# A minibinder along the N-terminal strands of an acetyltransferase

The starting design is a 93-residue minibinder that lays its first strand along the N-terminal segment of a Cytophagales acetyltransferase of the isoleucine patch superfamily. All structures and binding changes here are computed, not measured in a laboratory.

Target: MRKYVTIENQMYMKKIAIYGAGGLGKEVKTIIDAINQAKPVYDFLGYFDDNVRGDHVIGGLADLNRWEENIHLVIGIGAPEVKEQIISSITNSFIRYETLIHPGAEIGNGDDVQIGVGTIVTAGCILTTDIEIGKHVLLNLNTTIGHDVVIGDFCSIMPGVNLAGAVKIKKSVLIGSGANIINAVCIGERAVVGAGAVVLKNVKSHSTVVGVPAREL

Starting binder: SPNLTLDEMADIARAAIADLIRNTRAHPGLTFLQKITFTLPRSEEGLLPELRRKAVAALEEQEAKFGVRIARDISVALTEDEADLILELEVLN

In silico complex, binder last:
Amino acid sequence: MRKYVTIENQMYMKKIAIYGAGGLGKEVKTIIDAINQAKPVYDFLGYFDDNVRGDHVIGGLADLNRWEENIHLVIGIGAPEVKEQIISSITNSFIRYETLIHPGAEIGNGDDVQIGVGTIVTAGCILTTDIEIGKHVLLNLNTTIGHDVVIGDFCSIMPGVNLAGAVKIKKSVLIGSGANIINAVCIGERAVVGAGAVVLKNVKSHSTVVGVPAREL
Amino acid sequence: SPNLTLDEMADIARAAIADLIRNTRAHPGLTFLQKITFTLPRSEEGLLPELRRKAVAALEEQEAKFGVRIARDISVALTEDEADLILELEVLN
Repeated sequence: MRKYVTIENQMYMKKIAIYGAGGLGKEVKTIIDAINQAKPVYDFLGYFDDNVRGDHVIGGLADLNRWEENIHLVIGIGAPEVKEQIISSITNSFIRYETLIHPGAEIGNGDDVQIGVGTIVTAGCILTTDIEIGKHVLLNLNTTIGHDVVIGDFCSIMPGVNLAGAVKIKKSVLIGSGANIINAVCIGERAVVGAGAVVLKNVKSHSTVVGVPAREL
Repeated sequence: SPNLTLDEMADIARAAIADLIRNTRAHPGLTFLQKITFTLPRSEEGLLPELRRKAVAALEEQEAKFGVRIARDISVALTEDEADLILELEVLN
């Protein structure tokens, strides 16, 4: 009998799951499907959710924290504070957050656009240049991002939002569907911009603005 | 000689781990799993602790060299004739 070494290599698609089996989670699944249709990348394992039940729900938060294999994860929840809470509760070193970019998104020069881990860029988004996007950001359908825009972590930018050049959005901001933010506006952390609002001035942290022109509630 | 020293076994593992890292980086749409089995004659199972130390050192050296983390499962399998140290590896992204 002799001493020897045997090397075996195996290739497969990345295992991925979605935390959140609600409406947004189902929309995120369509991004995974679109990516796989262009080129096989992901082996979708199912959803994690503590409230929703179904055949595709493979566990809750506790099960995710006990998961014993490498798994890629994306957060399919839109509310910024809920995203923060879920992420802060995930302690398992086997979990890897995945950045998802729909094939139908248009991103300018890739070297000039930075996109943080866990961020979701959905279909029809247009990102231009010199853009900085934080971690766990949602850029929902048909959102446009002007030059030199900075978006903080955990923000959710709902469908059809237009961010003009040099807009700065602090962490955990929610911008409602169809809102328009003019150039150089700063939106403070944890602010909420109402759907369809036209924002002409800076928005204070922790405030809510609505309407045309947008005004603080 | 086809009968390796423990250092030669570790050198083979080190090279295989480097290839695992490079393949993972070159093919971001695929996941690579690597199984490294170090086989000893059963009569030499007393060498397993030293072999395990050398194998882990080789793994840690490659992690440091390339700036990556590698998930690992390390186990021992004994048969009538053989004592195997088994590493199951995947590069974490």

Binder residues Thr31, Leu33, Lys35, Thr37 and Thr39 form a ladder of backbone hydrogen bonds with target Tyr12, Gln10, Glu8, Thr6 and Tyr4, respectively. The binder's first helix covers target Val5 and Ile7.

Below, residues belong to the binder unless marked as the target's. Each round modifies the parent, the best design so far, and only improvements carry forward.

## The paired strand and its neighbours

Round 1. With leucine 33 to phenylalanine, glutamine 34 to methionine and proline 41 to glutamate in place, predicted binding falls. In the parent, Leu33 touches target Tyr12, Gln34 hydrogen-bonds to target Asn9, and Pro41 rests against target Met1 and Arg2. The variant cannot be placed reliably, leaving the cause open.

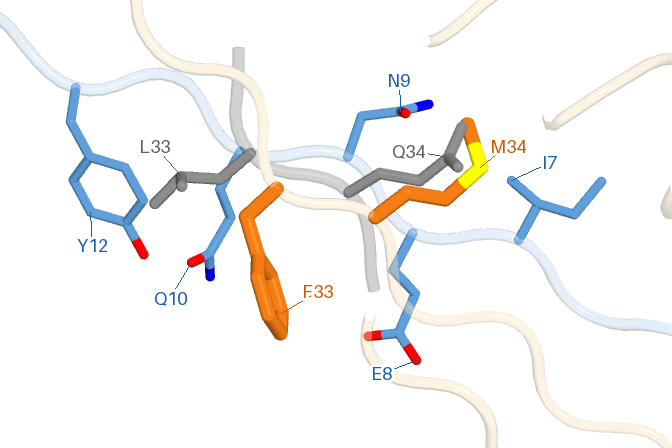
Leucine 33 to phenylalanine and glutamine 34 to methionine (old side chains gray, new orange), with target Ile7, Asn9 and Tyr12 in blue. In every panel, a dashed line is a polar contact in that particular model; the text counts only contacts that most of the models share.

Round 2. Alanine 16 to glutamine, threonine 39 to serine and glutamate 82 to aspartate are together predicted to reduce affinity. No dependable pose emerges. Shortening Thr39 and Glu82 may loosen their hold on target Tyr4, while glutamine puts a polar group where Ala16 meets target Ile7.

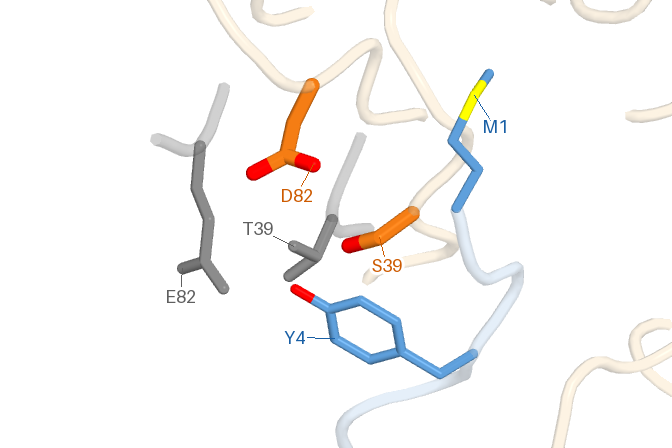
Threonine 39 to serine and glutamate 82 to aspartate, near target Met1 and Tyr4.

Round 3. For threonine 31 to serine, phenylalanine 32 to valine and glutamate 90 to lysine, the computed verdict is greatly improved binding. The strand changes partners: Ser31 pairs with target Met13 instead of Tyr12, and position 32 leaves target Met11 for Gln10 and Tyr12. Target Asp43 gains a hydrogen bond from Ser31 and a salt bridge from Lys90, whose positive charge plausibly suits it better than glutamate's negative one. All three substitutions enter the parent.

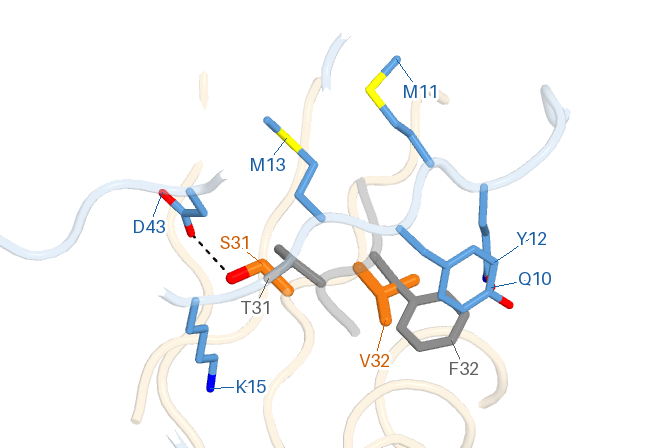
Threonine 31 to serine and phenylalanine 32 to valine near target Tyr12, Met13 and Asp43, with the old binder overlaid on the new pose.

Round 4. Changing asparagine 23 to aspartate and valine 32 to isoleucine is expected to compromise binding severely. Position 23 loses its hydrogen bond to target Gln10, and Ile32 moves to target Asn9 and Met11. The starting backbone pairings return, suggesting that this strand alignment is less favorable.

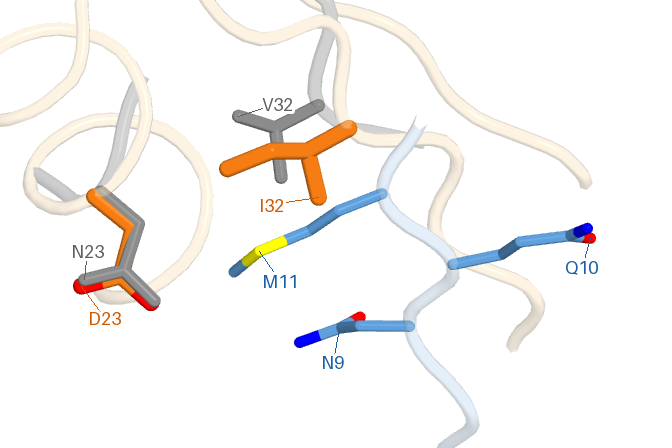
Asparagine 23 to aspartate and valine 32 to isoleucine near target Asn9, Gln10 and Met11, with the old binder overlaid on the new pose.

Round 5. The predicted outcome of threonine 5 to aspartate, leucine 6 to tryptophan and serine 31 to glutamine is a large loss of binding. Thr5 and Leu6 only graze target Lys3, whereas Ser31 bonds to target Asp43. Glutamine may be too long there, though the variant's pose is uncertain.

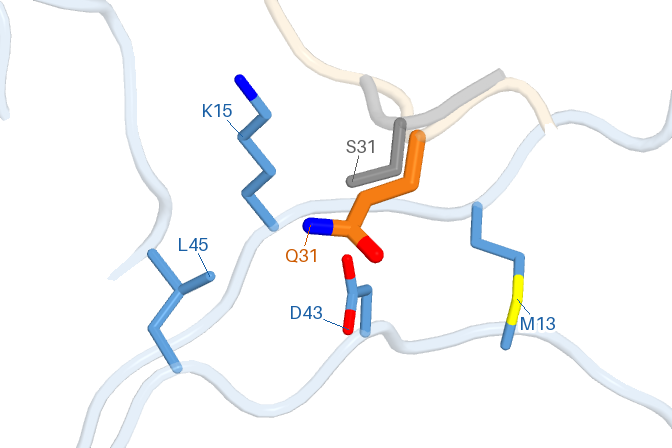
Serine 31 to glutamine, overlaid on the parent's pose near target Met13, Lys15 and Asp43.

Round 6. The binder carrying leucine 30 to tryptophan and glutamine 34 to arginine outperforms the parent in predicted binding. Trp30 meets target Tyr12, Met13 and Lys14, as leucine does, but offers a broader surface. Arg34 lies against target Ile7 and Gln10, and neighbouring Lys35 gains a salt bridge to target Glu8. Either substitution could be responsible, and both are kept.

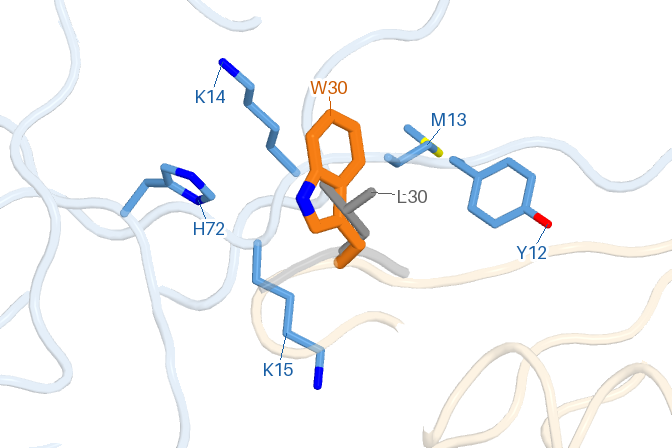
Leucine 30 to tryptophan, beside target Tyr12, Met13 and Lys14.

## Around target Asp43 and Gln10

Round 7. With leucine 6 to asparagine and lysine 90 to phenylalanine, predicted binding falls sharply. The pose is unresolved, but phenylalanine cannot replace the salt bridge from Lys90 to target Asp43. Losing Leu6 might also unsettle the binder's helix.

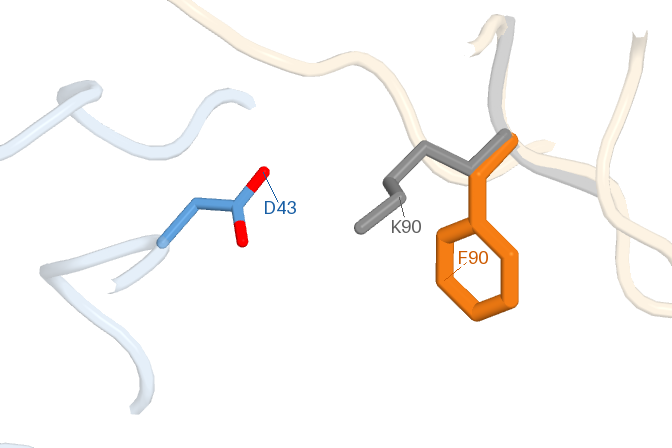
Lysine 90 to phenylalanine, overlaid on the parent's pose near target Asp43.

Round 8. Serine 31 to threonine with valine 32 to phenylalanine is modelled as strongly affinity-reducing. Both positions keep their partners, while His27 loses touch with target Tyr12. Extra bulk may crowd this stretch, but the contacts hardly explain so large a drop.

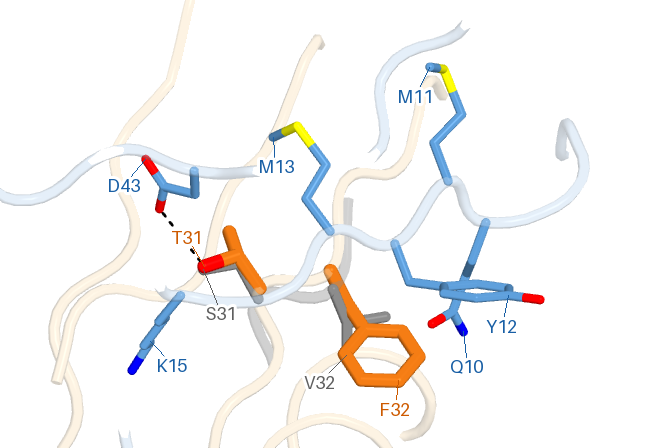
Serine 31 to threonine and valine 32 to phenylalanine, near target Gln10, Tyr12 and Asp43.

Round 9. For serine 31 to threonine with arginine 34 to methionine, the computed verdict is worse binding. Thr31 preserves serine's contacts. Met34 gives up arginine's packing against target Ile7 and its hydrogen bond to the backbone of target Glu8, which may account for the decline.

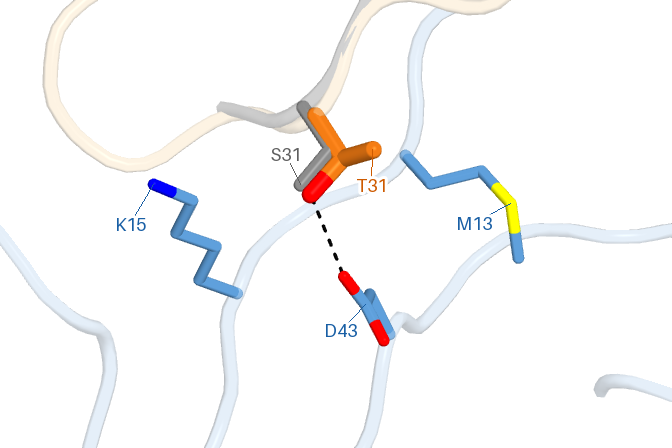
Serine 31 to threonine, beside target Met13, Lys15 and Asp43.

Round 10. Changing arginine 34 to aspartate and lysine 35 to serine is expected to compromise binding. Asp34 retains only target Gln10, and Ser35 keeps the backbone pairing with target Glu8 but loses the salt bridge. Replacing two positive charges with one negative probably suits this acidic loop poorly.

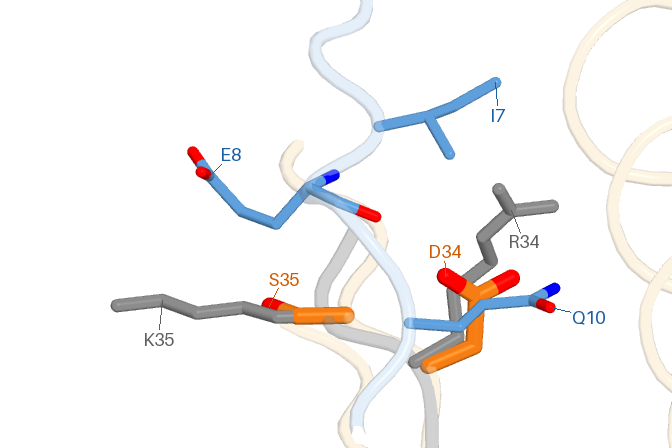
Arginine 34 to aspartate and lysine 35 to serine, near target Ile7, Glu8 and Gln10.

## Along target Tyr4, Val5 and Ile7

Round 11. The predicted outcome of alanine 16 to methionine and threonine 39 to methionine is a loss of binding. Both retain their contacts, but Ile12 parts from target Ile7 and Arg34 loses its bond to target Glu8. The longer side chains may displace their neighbours.

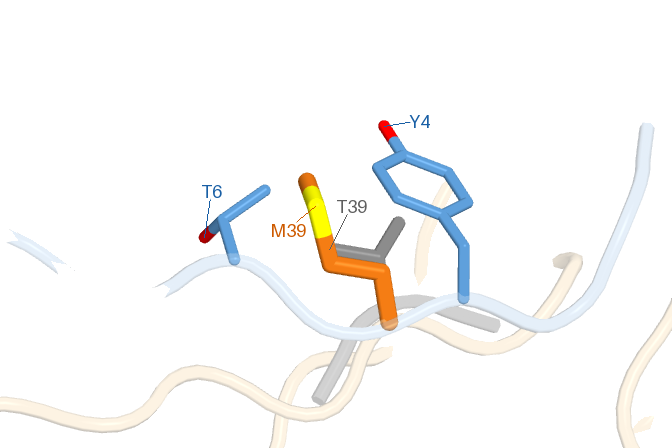
Threonine 39 to methionine, beside target Tyr4 and Thr6.

Round 12. The binder carrying asparagine 3 to histidine and phenylalanine 38 to serine falls far short of the parent in modelled binding. In the parent, Asn3 bonds to the backbone of target Lys3 and Phe38 covers target Val5. Serine probably sacrifices that hydrophobic cover, although no trustworthy pose confirms it.

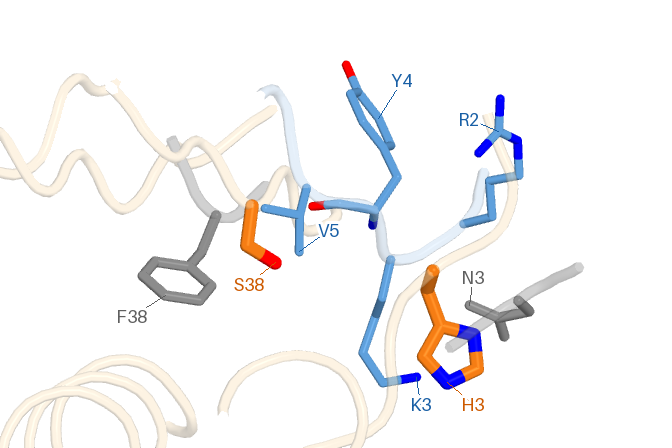
Asparagine 3 to histidine and phenylalanine 38 to serine, overlaid on the parent's pose near target Arg2 through Val5.

Round 13. With valine 32 to asparagine and threonine 39 to tryptophan in place, predicted binding drops steeply. Val32 normally touches target Gln10 and Tyr12, and Thr39 target Tyr4; the new contacts are uncertain. Both substitutions remove beta-branched residues, which favor strands, so the pairing may suffer.

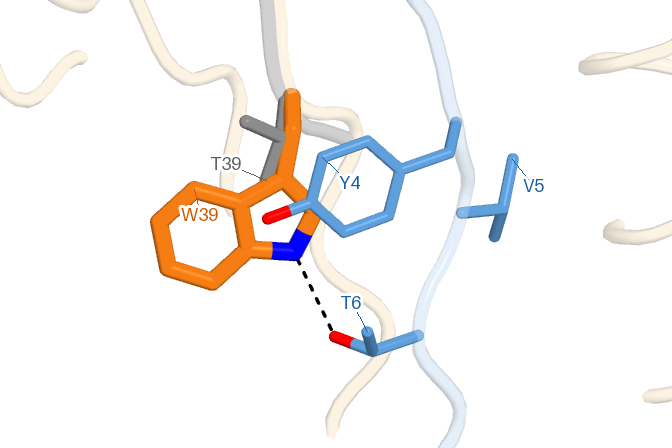
Threonine 39 to tryptophan, near target Tyr4, Val5 and Thr6.

## Helix and strand against target Val5 to Lys14

Round 14. Leucine 33 to glutamine with arginine 34 to lysine is modelled as affinity-reducing. Gln33 keeps its backbone bond to target Met11 but no longer touches target Met13, which probably prefers a nonpolar partner. Lys34 preserves the charge, yet hydrogen-bonds to target Gln10 instead of Glu8.

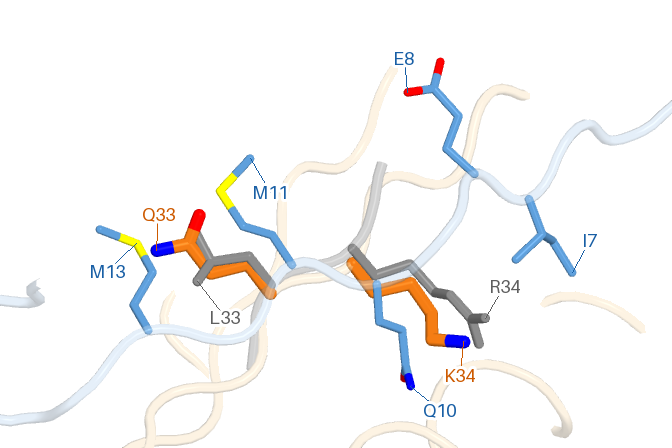
Leucine 33 to glutamine and arginine 34 to lysine, near target Glu8, Gln10 and Met13.

Round 15. For isoleucine 12 to threonine and tryptophan 30 to tyrosine, the computed verdict is improved binding. Thr12 holds target Val5 but releases Ile7, Tyr30 keeps tryptophan's partners, and Leu4 leaves target Tyr4. These contacts do not explain the gain. Both substitutions join the parent.

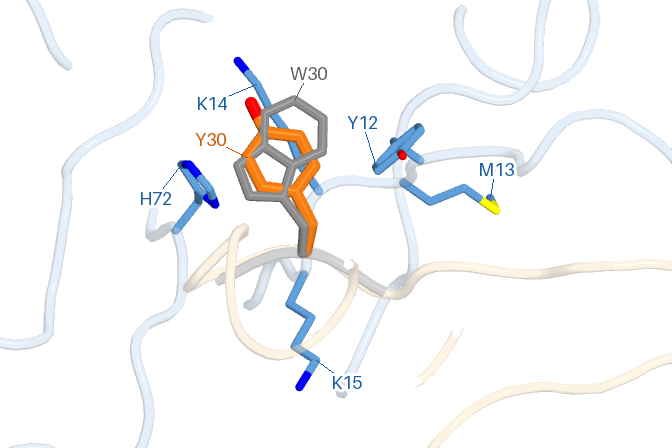
Tryptophan 30 to tyrosine, beside target Tyr12, Met13 and Lys14.

Round 16. Changing leucine 20 to phenylalanine and leucine 33 to phenylalanine is expected to leave binding about the same. Position 20 still meets target Gln10, and position 33 target Met11 and Met13, suggesting room for larger hydrophobic groups. The parent stays.

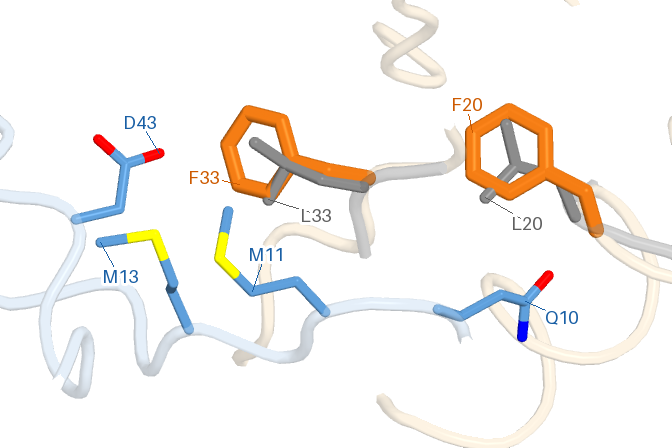
Leucines 20 and 33 to phenylalanine, near target Gln10, Met11 and Met13.

## The whole interface

The best design comes from round 15 and is predicted to bind far better than the start. It carries Thr12, Tyr30, Ser31, Val32, Arg34 and Lys90.

Final binder: SPNLTLDEMADTARAAIADLIRNTRAHPGYSVLRKITFTLPRSEEGLLPELRRKAVAALEEQEAKFGVRIARDISVALTEDEADLILELKVLN

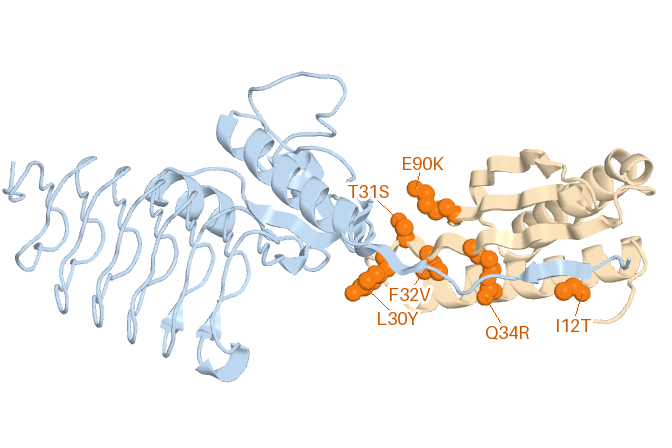
The final complex, with the target pale blue, the binder pale orange and side chains that differ from the start as orange spheres.

The predictions favor a binder strand paired along target Tyr4 to Met13, with position 31 opposite target Met13. Because substitutions always come in groups, individual preferences are inferences: an aromatic ring at 30, compact serine and valine at 31 and 32, and a hydrophobic residue at 33 against the target's methionines. Arginine at 34 combines packing with a hydrogen bond, while lysines at 35 and 90 complement target Glu8 and Asp43.

Around target Tyr4 to Ile7, the predictions favor keeping small Ala16, hydrophobic Phe38 and strand-forming Thr39. They disfavor extra bulk at 31 and 32, polar replacements at 33 and 38, and removal of the positive charges facing the target's acidic residues.